A binder for this site on a phage associated protein from Neisseria faces a mixed chemical problem. The surface is mostly beta strand, with greasy side chains set among amides and charges, so covering the nonpolar parts risks burying polar groups without partners. All structures and outcomes described here are model-based predictions, and none was tested experimentally.

Target sequence: MKMIARVTGMKRSKGITEKGQSYDSTKLFIEIQFPESQDMCGFATQEFTYGTYENYEKLLASGVKMPFKAEIDFDFVTTGKVVKQIVTNVVPVFEKPKNS

Starting nanobody, the first working design: QVQLQESGGGLVQAGGSLRLSCTASGRTFSIEIVGWFRQAPGKDREFVAAISRFIGLTDNAGSVKGRFTISRDNAKNTVYLQMNSLKPEDTAVYYCAAVKFNPDSDTYEFNYWGQGTQVTVSS

Co-folded model of the target and the binder:
């Protein structure tokens, strides 16, 4: 599923936990609009996995600066009783240069 | 306190359709992901479909892809399961389940469960 959203930050990490589990990821922090209801409005920032450690540098190399808008492809997979939400693609939306 | 209430179950002939509803009440602002599970007699509870309330992301079990559609109405705090082309194998108790909003994690377990609604598909 694809939507335009604002990415407010990202981090990368790669290593082994204290329990010996390997990790290798880039995490994106994306503003998600709350469903408007009697009890909710506005946005919350939510964390999503975006591939491996290398995707951090690839995204920086594209010229983005935080925060930025992008066309983002979301997916999630449900296995048994567990759900994982991920980002599969990020296409930054660059505004027209202001030095005109 | 979140409570989930299923409705729309019943008896239907094979090839028929039903729409299940799951309505959340209480502190519903904390519910991000809603799913449907089913349990046939003598079998384990199995995943059917899930939806993210906030972004509308969906996932369906392979056995129901193309026949079942999950959807939401956030103004009513309700999630629907449209079940088409029903087969006798779809006979089960259908449970609504939910996951609490967690801005610090991309992995969730279903923590809230409804009481279930019976779906019976006759030949």
């Amino acid at each position: 599923m694809k939507m335009i959203a604002r990415v407010t930050g990202m981090k990368r990490s790669k290593g082994i936990t204290e329990k010996g589990q390997s990790y290798d990821s880039t995490k994106l922090f994306i503003e998600i609009q709350f469903p408007e209801s009697q009890d909710m409005c506005g946005f919350a920032t939510q964390e999503f996995t975006y591939g491996t450690y290398e995707n951090y540098e690839k995204l920086l190399a594209s010229g983005v600066k935080m925060p930025f808008k992008a066309e983002i492809d979301f997916d999630f997979v449900t296995t048994g009783k567990v759900v994982k939400q991920i980002v599969t693609n990020v296409v930054p939306v660059f505004e027209k240069p202001k030095n005109s | 306190q979140v409570q989930l209430q299923e409705s729309g179950g019943g008896l239907v002939q094979a090839g028929g359709s039903l729409r299940l509803s799951c309505t959340a009440s209480g502190r519903t602002f904390s519910i991000e992901i809603v799913g449907w599970f089913r349990q046939a007699p003598g079998k384990d509870r199995e995943f059917v479909a899930a939806i993210s309330r906030f972004i509308g992301l969906t996932d369906n079990a392979g056995s129901v892809k193309g026949r079942f559609t999950i959807s939401r109405d956030n103004a009513k705090n309700t999630v629907y399961l449209q079940m088409n082309s029903l087969k006798p194998e779809d006979t089960a108790v259908y449970y609504c389940a939910a996951v609490k909003f967690n801005p610090d994690s991309d992995t969730y377990e279903f923590n809230y469960w409804g009481q279930g609604t019976q779906v019976t598909v006759s030949s």

Residues are numbered sequentially along each chain, not by an antibody scheme. Edits always refer to the binder, and each variant was compared with the working design of the time.

## Variant 1: positions 52 and 57

The edits p.Ser52Asn + p.Leu57Val both fell in CDR2. Ser52 had grazed target Phe76 and Gln85, while Leu57 lay against target Phe74, Asp75 and Phe76. The predicted effect was positive, and this became the working design. Asn52 hydrogen-bonded to target Gln85, and Val57 exchanged target Phe74 for Met1. The longer reach of the amide plausibly helped, though neither edit was isolated.

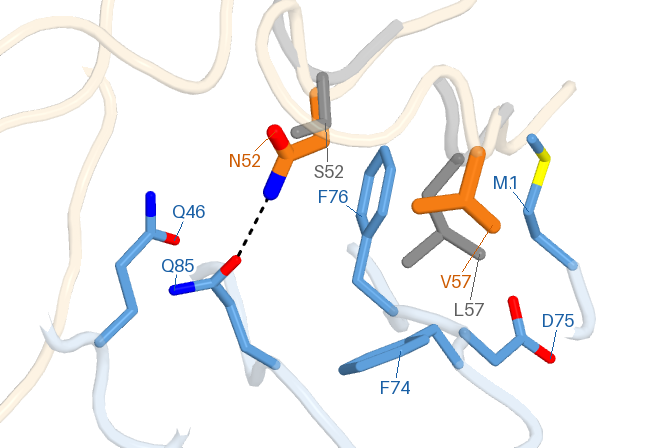
The edits p.Ser52Asn + p.Leu57Val near target Met1, Phe76 and Gln85, with old side chains gray, new ones orange and target residues blue. Each close-up shows one of several predicted models, with close polar atoms joined by dashes; the text counts only contacts that most of the models share.

## Variant 2: position 58

In CDR2, p.Thr58Leu replaced a residue that only brushed target Asp75 and Phe76. The modelled interaction got weaker. Leu58 added no real packing, and binder Ile55 lost target Met1, perhaps because removing a strand-favoring threonine shifted the loop.

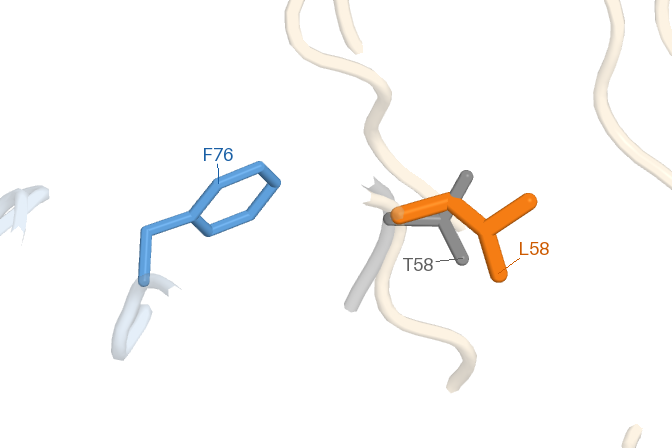
The edit p.Thr58Leu beside target Phe76.

## Variant 3: positions 29 and 57

Before p.Phe29Leu + p.Val57Leu, CDR1's Phe29 rested on target Met40, and Val57 on target Met1, Asp75 and Phe76. This variant came out behind in the prediction. Leu29 scarcely reached Met40, Leu57 traded Met1 for Phe74, and binder Ile55 lost target Met1 and Phe48. Either edit could have loosened the nonpolar packing.

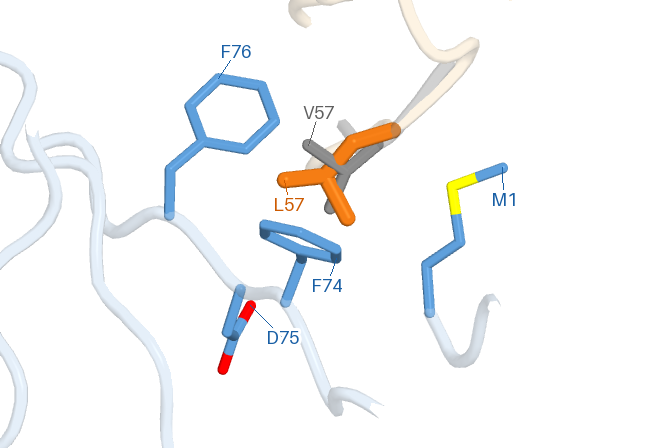
The edit p.Val57Leu among target Met1, Phe74, Asp75 and Phe76.

## Variant 4: position 109

The CDR3 edit p.Glu109Pro replaced a glutamate that leaned on target Val82. It was predicted to be helpful and joined the working design. Pro109 itself only skimmed target Lys81 and Val82, but binder Phe101 gained target Phe34 and Ala44, and binder Ile33 gained target Val83. Proline may have stiffened the stretch where binder Tyr108 and Phe110 paired with the target backbone.

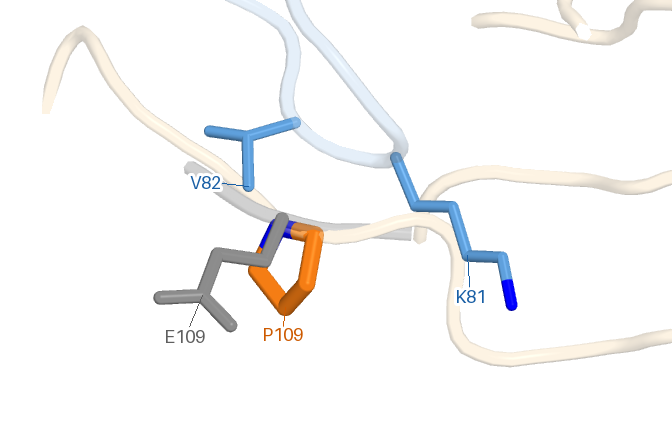
The edit p.Glu109Pro beside target Lys81 and Val82.

## Variant 5: positions 50 and 104

With p.Ala50Ile + p.Asp104Glu, the residues replaced were CDR2's Ala50, seated on target Phe76, and CDR3's Asp104, at the fringe of target Glu47. The modelled interaction got much weaker. Ile50 added target Val83, and Glu104 made no lasting contact. Binder Glu32 and Asp59 lost hydrogen bonds to target Gln85 and the Thr78 backbone, respectively, suggesting that bulk at 50 pried the surfaces apart.

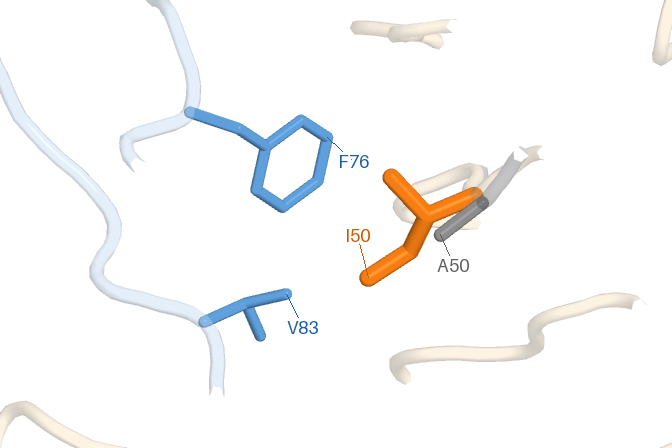
The edit p.Ala50Ile near target Phe76 and Val83.

## Variant 6: positions 105 and 106

Next came p.Ser105Thr + p.Asp106Glu in CDR3. Ser105 hardly met target Glu47. Asp106 formed a salt bridge with target Lys27, hydrogen-bonded to the side chain and backbone of target Thr49, and paired backbones with target Gln85. The predicted effect was negative. Thr105 stayed peripheral, while Glu106 lost the salt bridge and the Thr49 backbone bond, probably because its extra methylene misplaced the carboxylate.

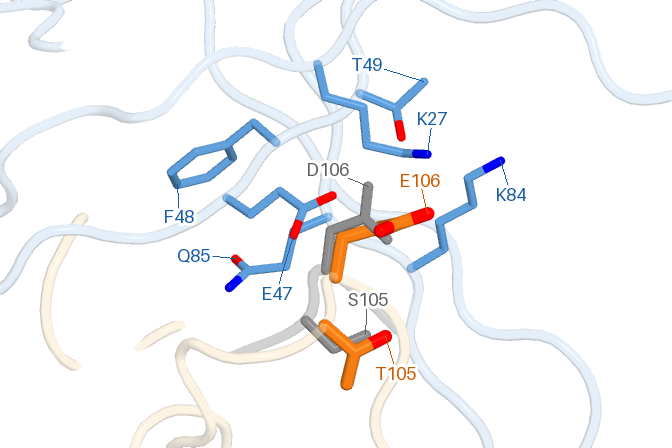
The edits p.Ser105Thr + p.Asp106Glu near target Lys27, Glu47, Thr49 and Gln85.

## Variant 7: positions 50 and 54

The CDR2 pair p.Ala50Leu + p.Phe54Trp altered the contacts of Ala50 with target Phe76 and of Phe54 with target Phe34 and Pro35. It was predicted to be very harmful. Leu50 added target Thr78 and Val83, and Trp54 added target Met40. As in variant 5, binder Glu32 lost its bond to target Gln85 and binder Phe37 left target Lys81, making crowding at 50 the likelier cause.

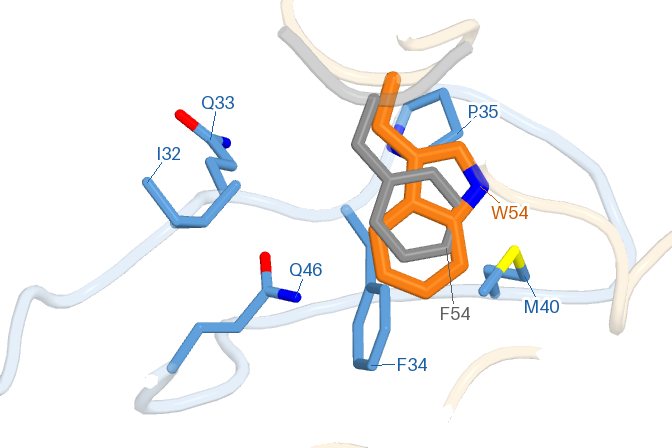
The edit p.Phe54Trp near target Phe34, Pro35 and Met40.

## Variant 8: positions 51 and 54

In p.Ile51Leu + p.Phe54Asn, the outgoing Ile51 had little contact with target Phe76, whereas Phe54 covered target Phe34 and Pro35. The variant finished far behind in the prediction. Leu51 remained marginal, Asn54 kept only Pro35, and binder Phe101 also lost Phe34. A small polar group probably covered this greasy patch poorly.

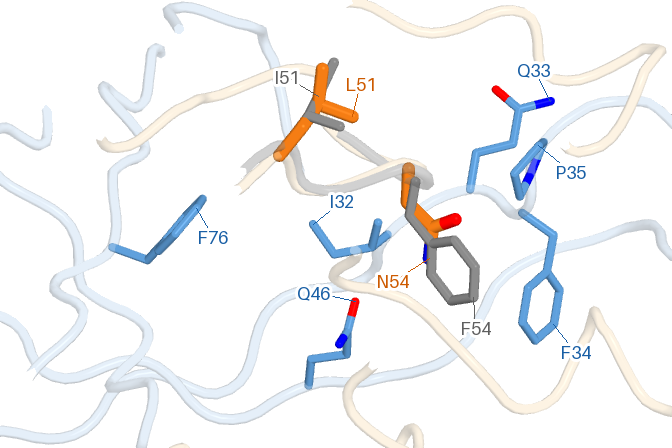
The edits p.Ile51Leu + p.Phe54Asn near target Phe34, Pro35 and Phe76.

## Variant 9: positions 57 and 100

The edits p.Val57Leu + p.Lys100Leu changed the valine against target Met1, Asp75 and Phe76 and a CDR3 lysine with no persistent target contact. The predicted effect was strongly negative. Leu57 added target Phe74, but binder Ile55 again lost target Phe48, and Leu100 found no partner. These contacts do not explain so large a drop.

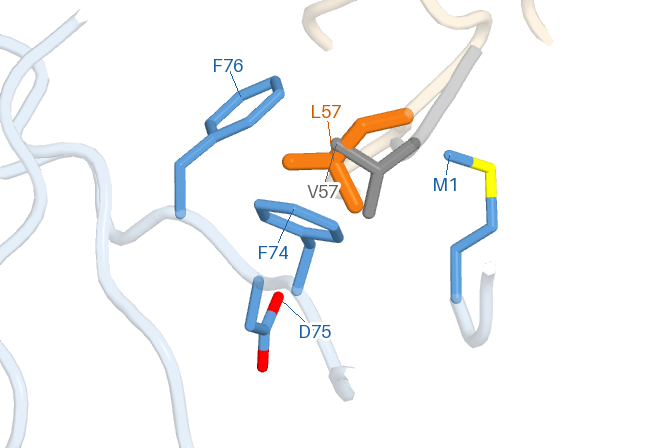
The edit p.Val57Leu against target Met1, Phe74, Asp75 and Phe76.

## Variant 10: position 32

In CDR1, p.Glu32Asp shortened a side chain that hydrogen-bonded to target Gln46 and Gln85. The modelled interaction became much weaker. Asp32 reached only Gln46, which may have left a charge at the interface with too few partners to repay the loss of surrounding water.

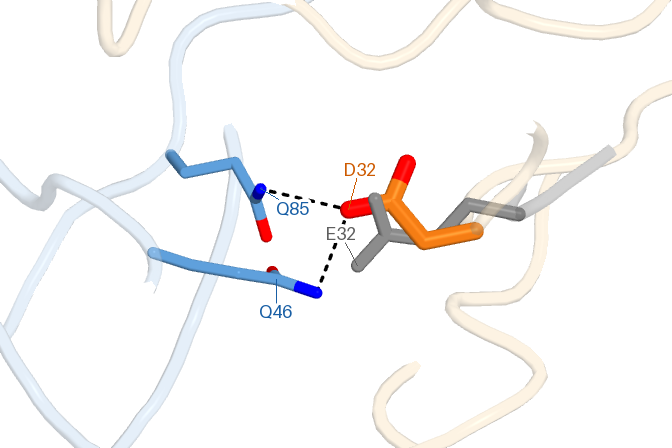
The edit p.Glu32Asp near target Gln46 and Gln85.

## Variant 11: positions 57 and 105

Ahead of p.Val57Phe + p.Ser105Asn, Val57 sat on target Met1, Asp75 and Phe76, and Ser105 grazed target Glu47. The pair was predicted to be highly harmful. Asn105 stayed marginal, and Phe57 added target Phe74. The ring may have displaced its neighbors: binder Ile55 lost target Phe48, and binder Asp59 lost its bond to the target Thr78 backbone and approached the like-charged target Asp75.

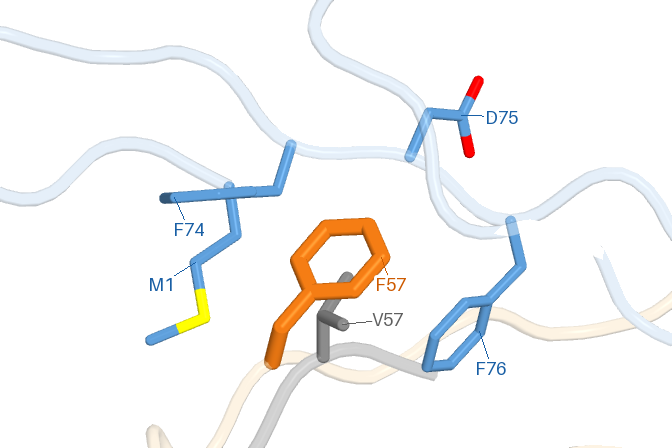
The edit p.Val57Phe among target Met1, Phe74, Asp75 and Phe76.

## Variant 12: positions 56 and 107

The edits p.Gly56Tyr + p.Thr107Pro involved two light contacts, CDR2's Gly56 with target Met1 and CDR3's Thr107 with target Val82, Val83 and Lys84. The variant came out far behind in the prediction. Tyr56 gained nothing, Pro107 settled on Val82, and binder Phe101 lost target Phe34 and Ala44. Either removing glycine or adding proline could have distorted a loop.

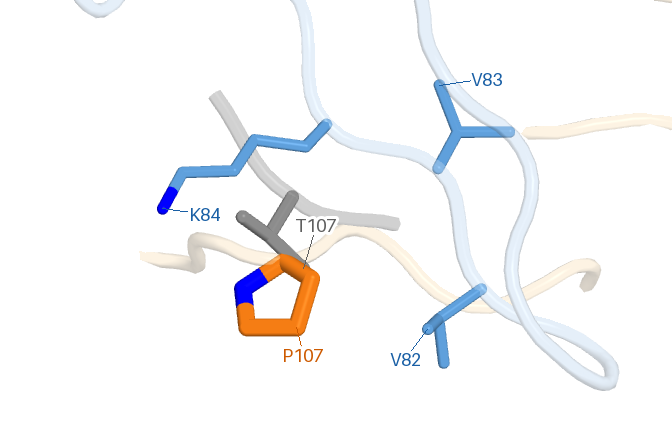
The edit p.Thr107Pro beside target Val82, Val83 and Lys84.

## Variant 13: position 52

The single edit p.Asn52Glu replaced the amide that touched target Phe76 and hydrogen-bonded to target Gln85. Its predicted effect was sharply negative. Glu52 kept the packing but lost the bond, probably leaving an unsatisfied charge beside the aromatic ring.

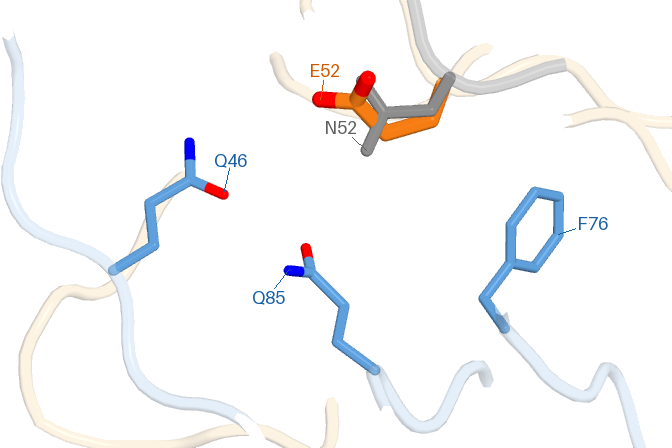
The edit p.Asn52Glu near target Gln46, Phe76 and Gln85.

## Variant 14: positions 106 and 110

In CDR3, p.Asp106Lys + p.Phe110Gly replaced the aspartate bonded to target Lys27, Thr49 and Gln85 and the phenylalanine lying on target Lys81 and Val83. The modelled interaction weakened greatly. No reliable binding arrangement emerged, so new contacts could not be read. Repulsion from Lys27 and loss of the ring were both plausible causes.

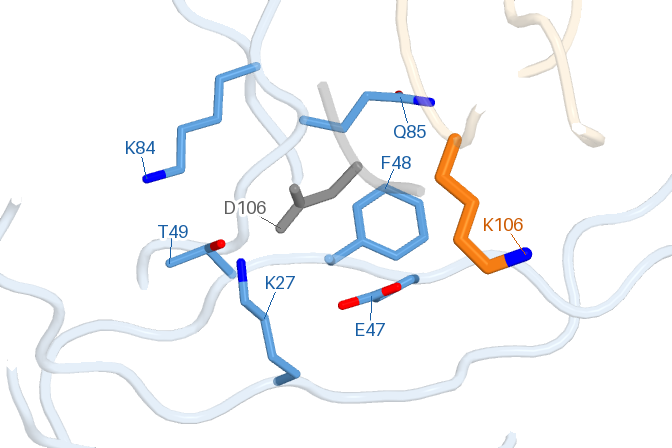
The edit p.Asp106Lys, with the variant overlaid on the earlier design's pose, near target Lys27, Glu47 and Thr49.

## Variant 15: positions 54 and 101

The pair p.Phe54Val + p.Phe101Ile removed two rings, Phe54 from target Phe34 and Pro35, and Phe101 from target Phe34, Ala44 and Gln46. It was predicted to be harmful. Val54 touched target Ile32 and Pro35, while Ile101 merely brushed target Gln85. Neither covered Phe34, which likely contributed.

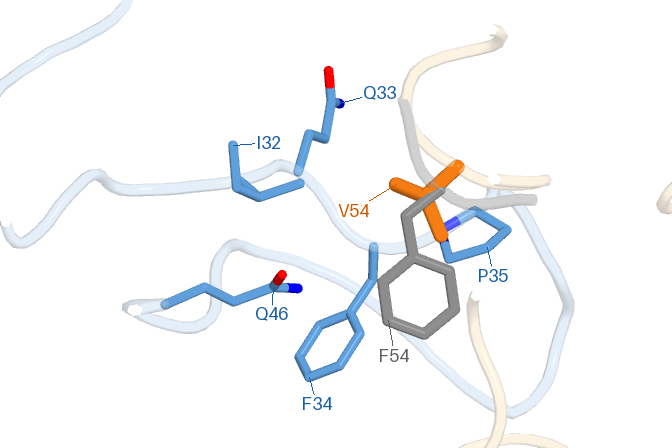
The edit p.Phe54Val near target Ile32, Phe34 and Pro35.

## Variant 16: positions 51 and 106

With p.Ile51Tyr + p.Asp106His, the changes fell on a slight contact with target Phe76 and on the aspartate's network with target Lys27, Thr49 and Gln85. The variant fell far behind in the prediction, and its placement on the target was uncertain. Histidine could not supply the negative charge, although tyrosine might also have disturbed the binder's fold.

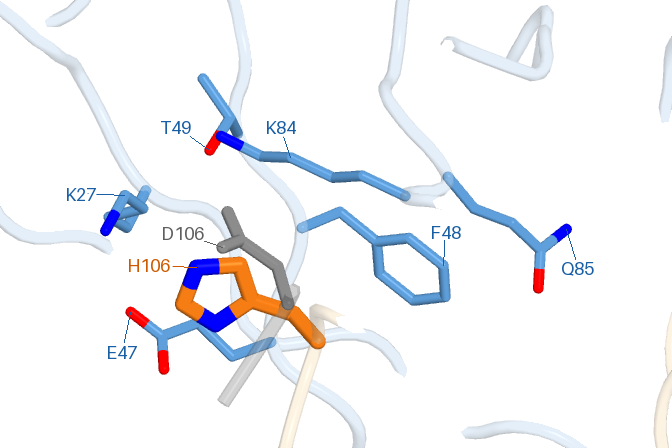
The edit p.Asp106His near target Lys27, Glu47, Thr49 and Gln85.

## Variant 17: positions 32 and 107

Before p.Glu32Arg + p.Thr107Ile, Glu32 bonded to target Gln46 and Gln85, and Thr107 skimmed target Val82, Val83 and Lys84. The modelled interaction got weaker. Ile107 remained peripheral, and Arg32 lay against Gln46 without either hydrogen bond, perhaps another poorly compensated charge.

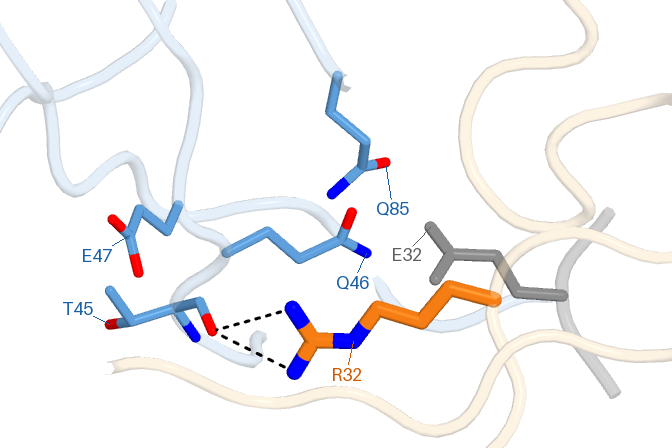
The edit p.Glu32Arg near target Gln46, Glu47 and Gln85.

## Variant 18: position 33

The CDR1 edit p.Ile33Leu moved a branch in a side chain nestled against target Phe76, Val83 and Gln85. It was predicted to be very harmful. Leu33 kept Phe76 and Val83 but lost Gln85. That small change hardly explained the size of the effect, though isoleucine's shape may have fitted better.

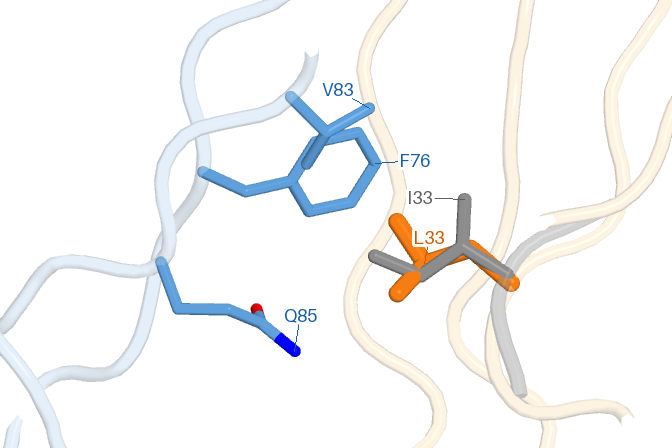
The edit p.Ile33Leu among target Phe76, Val83 and Gln85.

## Variant 19: positions 32 and 54

The edits p.Glu32Leu + p.Phe54Trp replaced the glutamate bonded to target Gln46 and Gln85 and the ring on target Phe34 and Pro35. This variant came out ahead in the prediction and became the working design. Leu32 only grazed the glutamines, while Trp54 spread over target Ile32, Gln33, Phe34, Pro35 and Ala44, and binder Phe101 left Phe34 and Ala44. Broader packing and removal of a charge may have outweighed the lost bonds, but the edits' shares could not be separated.

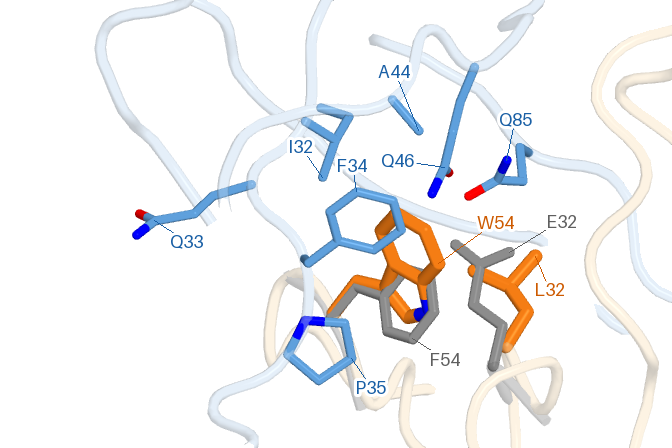
The edits p.Glu32Leu + p.Phe54Trp near target Ile32, Phe34, Pro35, Ala44, Gln46 and Gln85.

## What the target wants

The best design carried p.Glu32Leu + p.Ser52Asn + p.Phe54Trp + p.Leu57Val + p.Glu109Pro. It came out far ahead of the start in the prediction, with a confidently modelled interface.

Final sequence: QVQLQESGGGLVQAGGSLRLSCTASGRTFSILIVGWFRQAPGKDREFVAAINRWIGVTDNAGSVKGRFTISRDNAKNTVYLQMNSLKPEDTAVYYCAAVKFNPDSDTYPFNYWGQGTQVTVSS

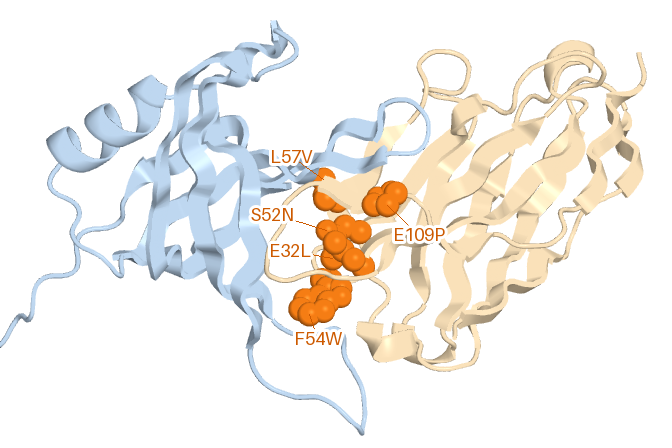
The whole final complex, with the target pale blue, the binder pale orange and side chains that differ from the start as orange spheres.

The predictions favored a closely fitted nonpolar surface around target Phe76, with a small residue at binder position 50, isoleucine at 33 and valine at 57, alongside binder Ile55. They favored a large aromatic at binder position 54 over target Phe34 and Pro35, and a neutral amide at 52 facing target Gln85. In CDR3 they favored aspartate at 106 for target Lys27 and Thr49, and proline at 109, between the backbone bonds from binder Tyr108 and Phe110 to target Val83 and Lys81.

They disfavored extra bulk at binder positions 50 and 57, smaller residues at 54, substitutes for Asp106, and poorly paired charges at 32 or 52. Several of these preferences rested on paired edits and remained inferences. Added contacts were a poor guide when the larger side chain cost its neighbors their packing or hydrogen bonds.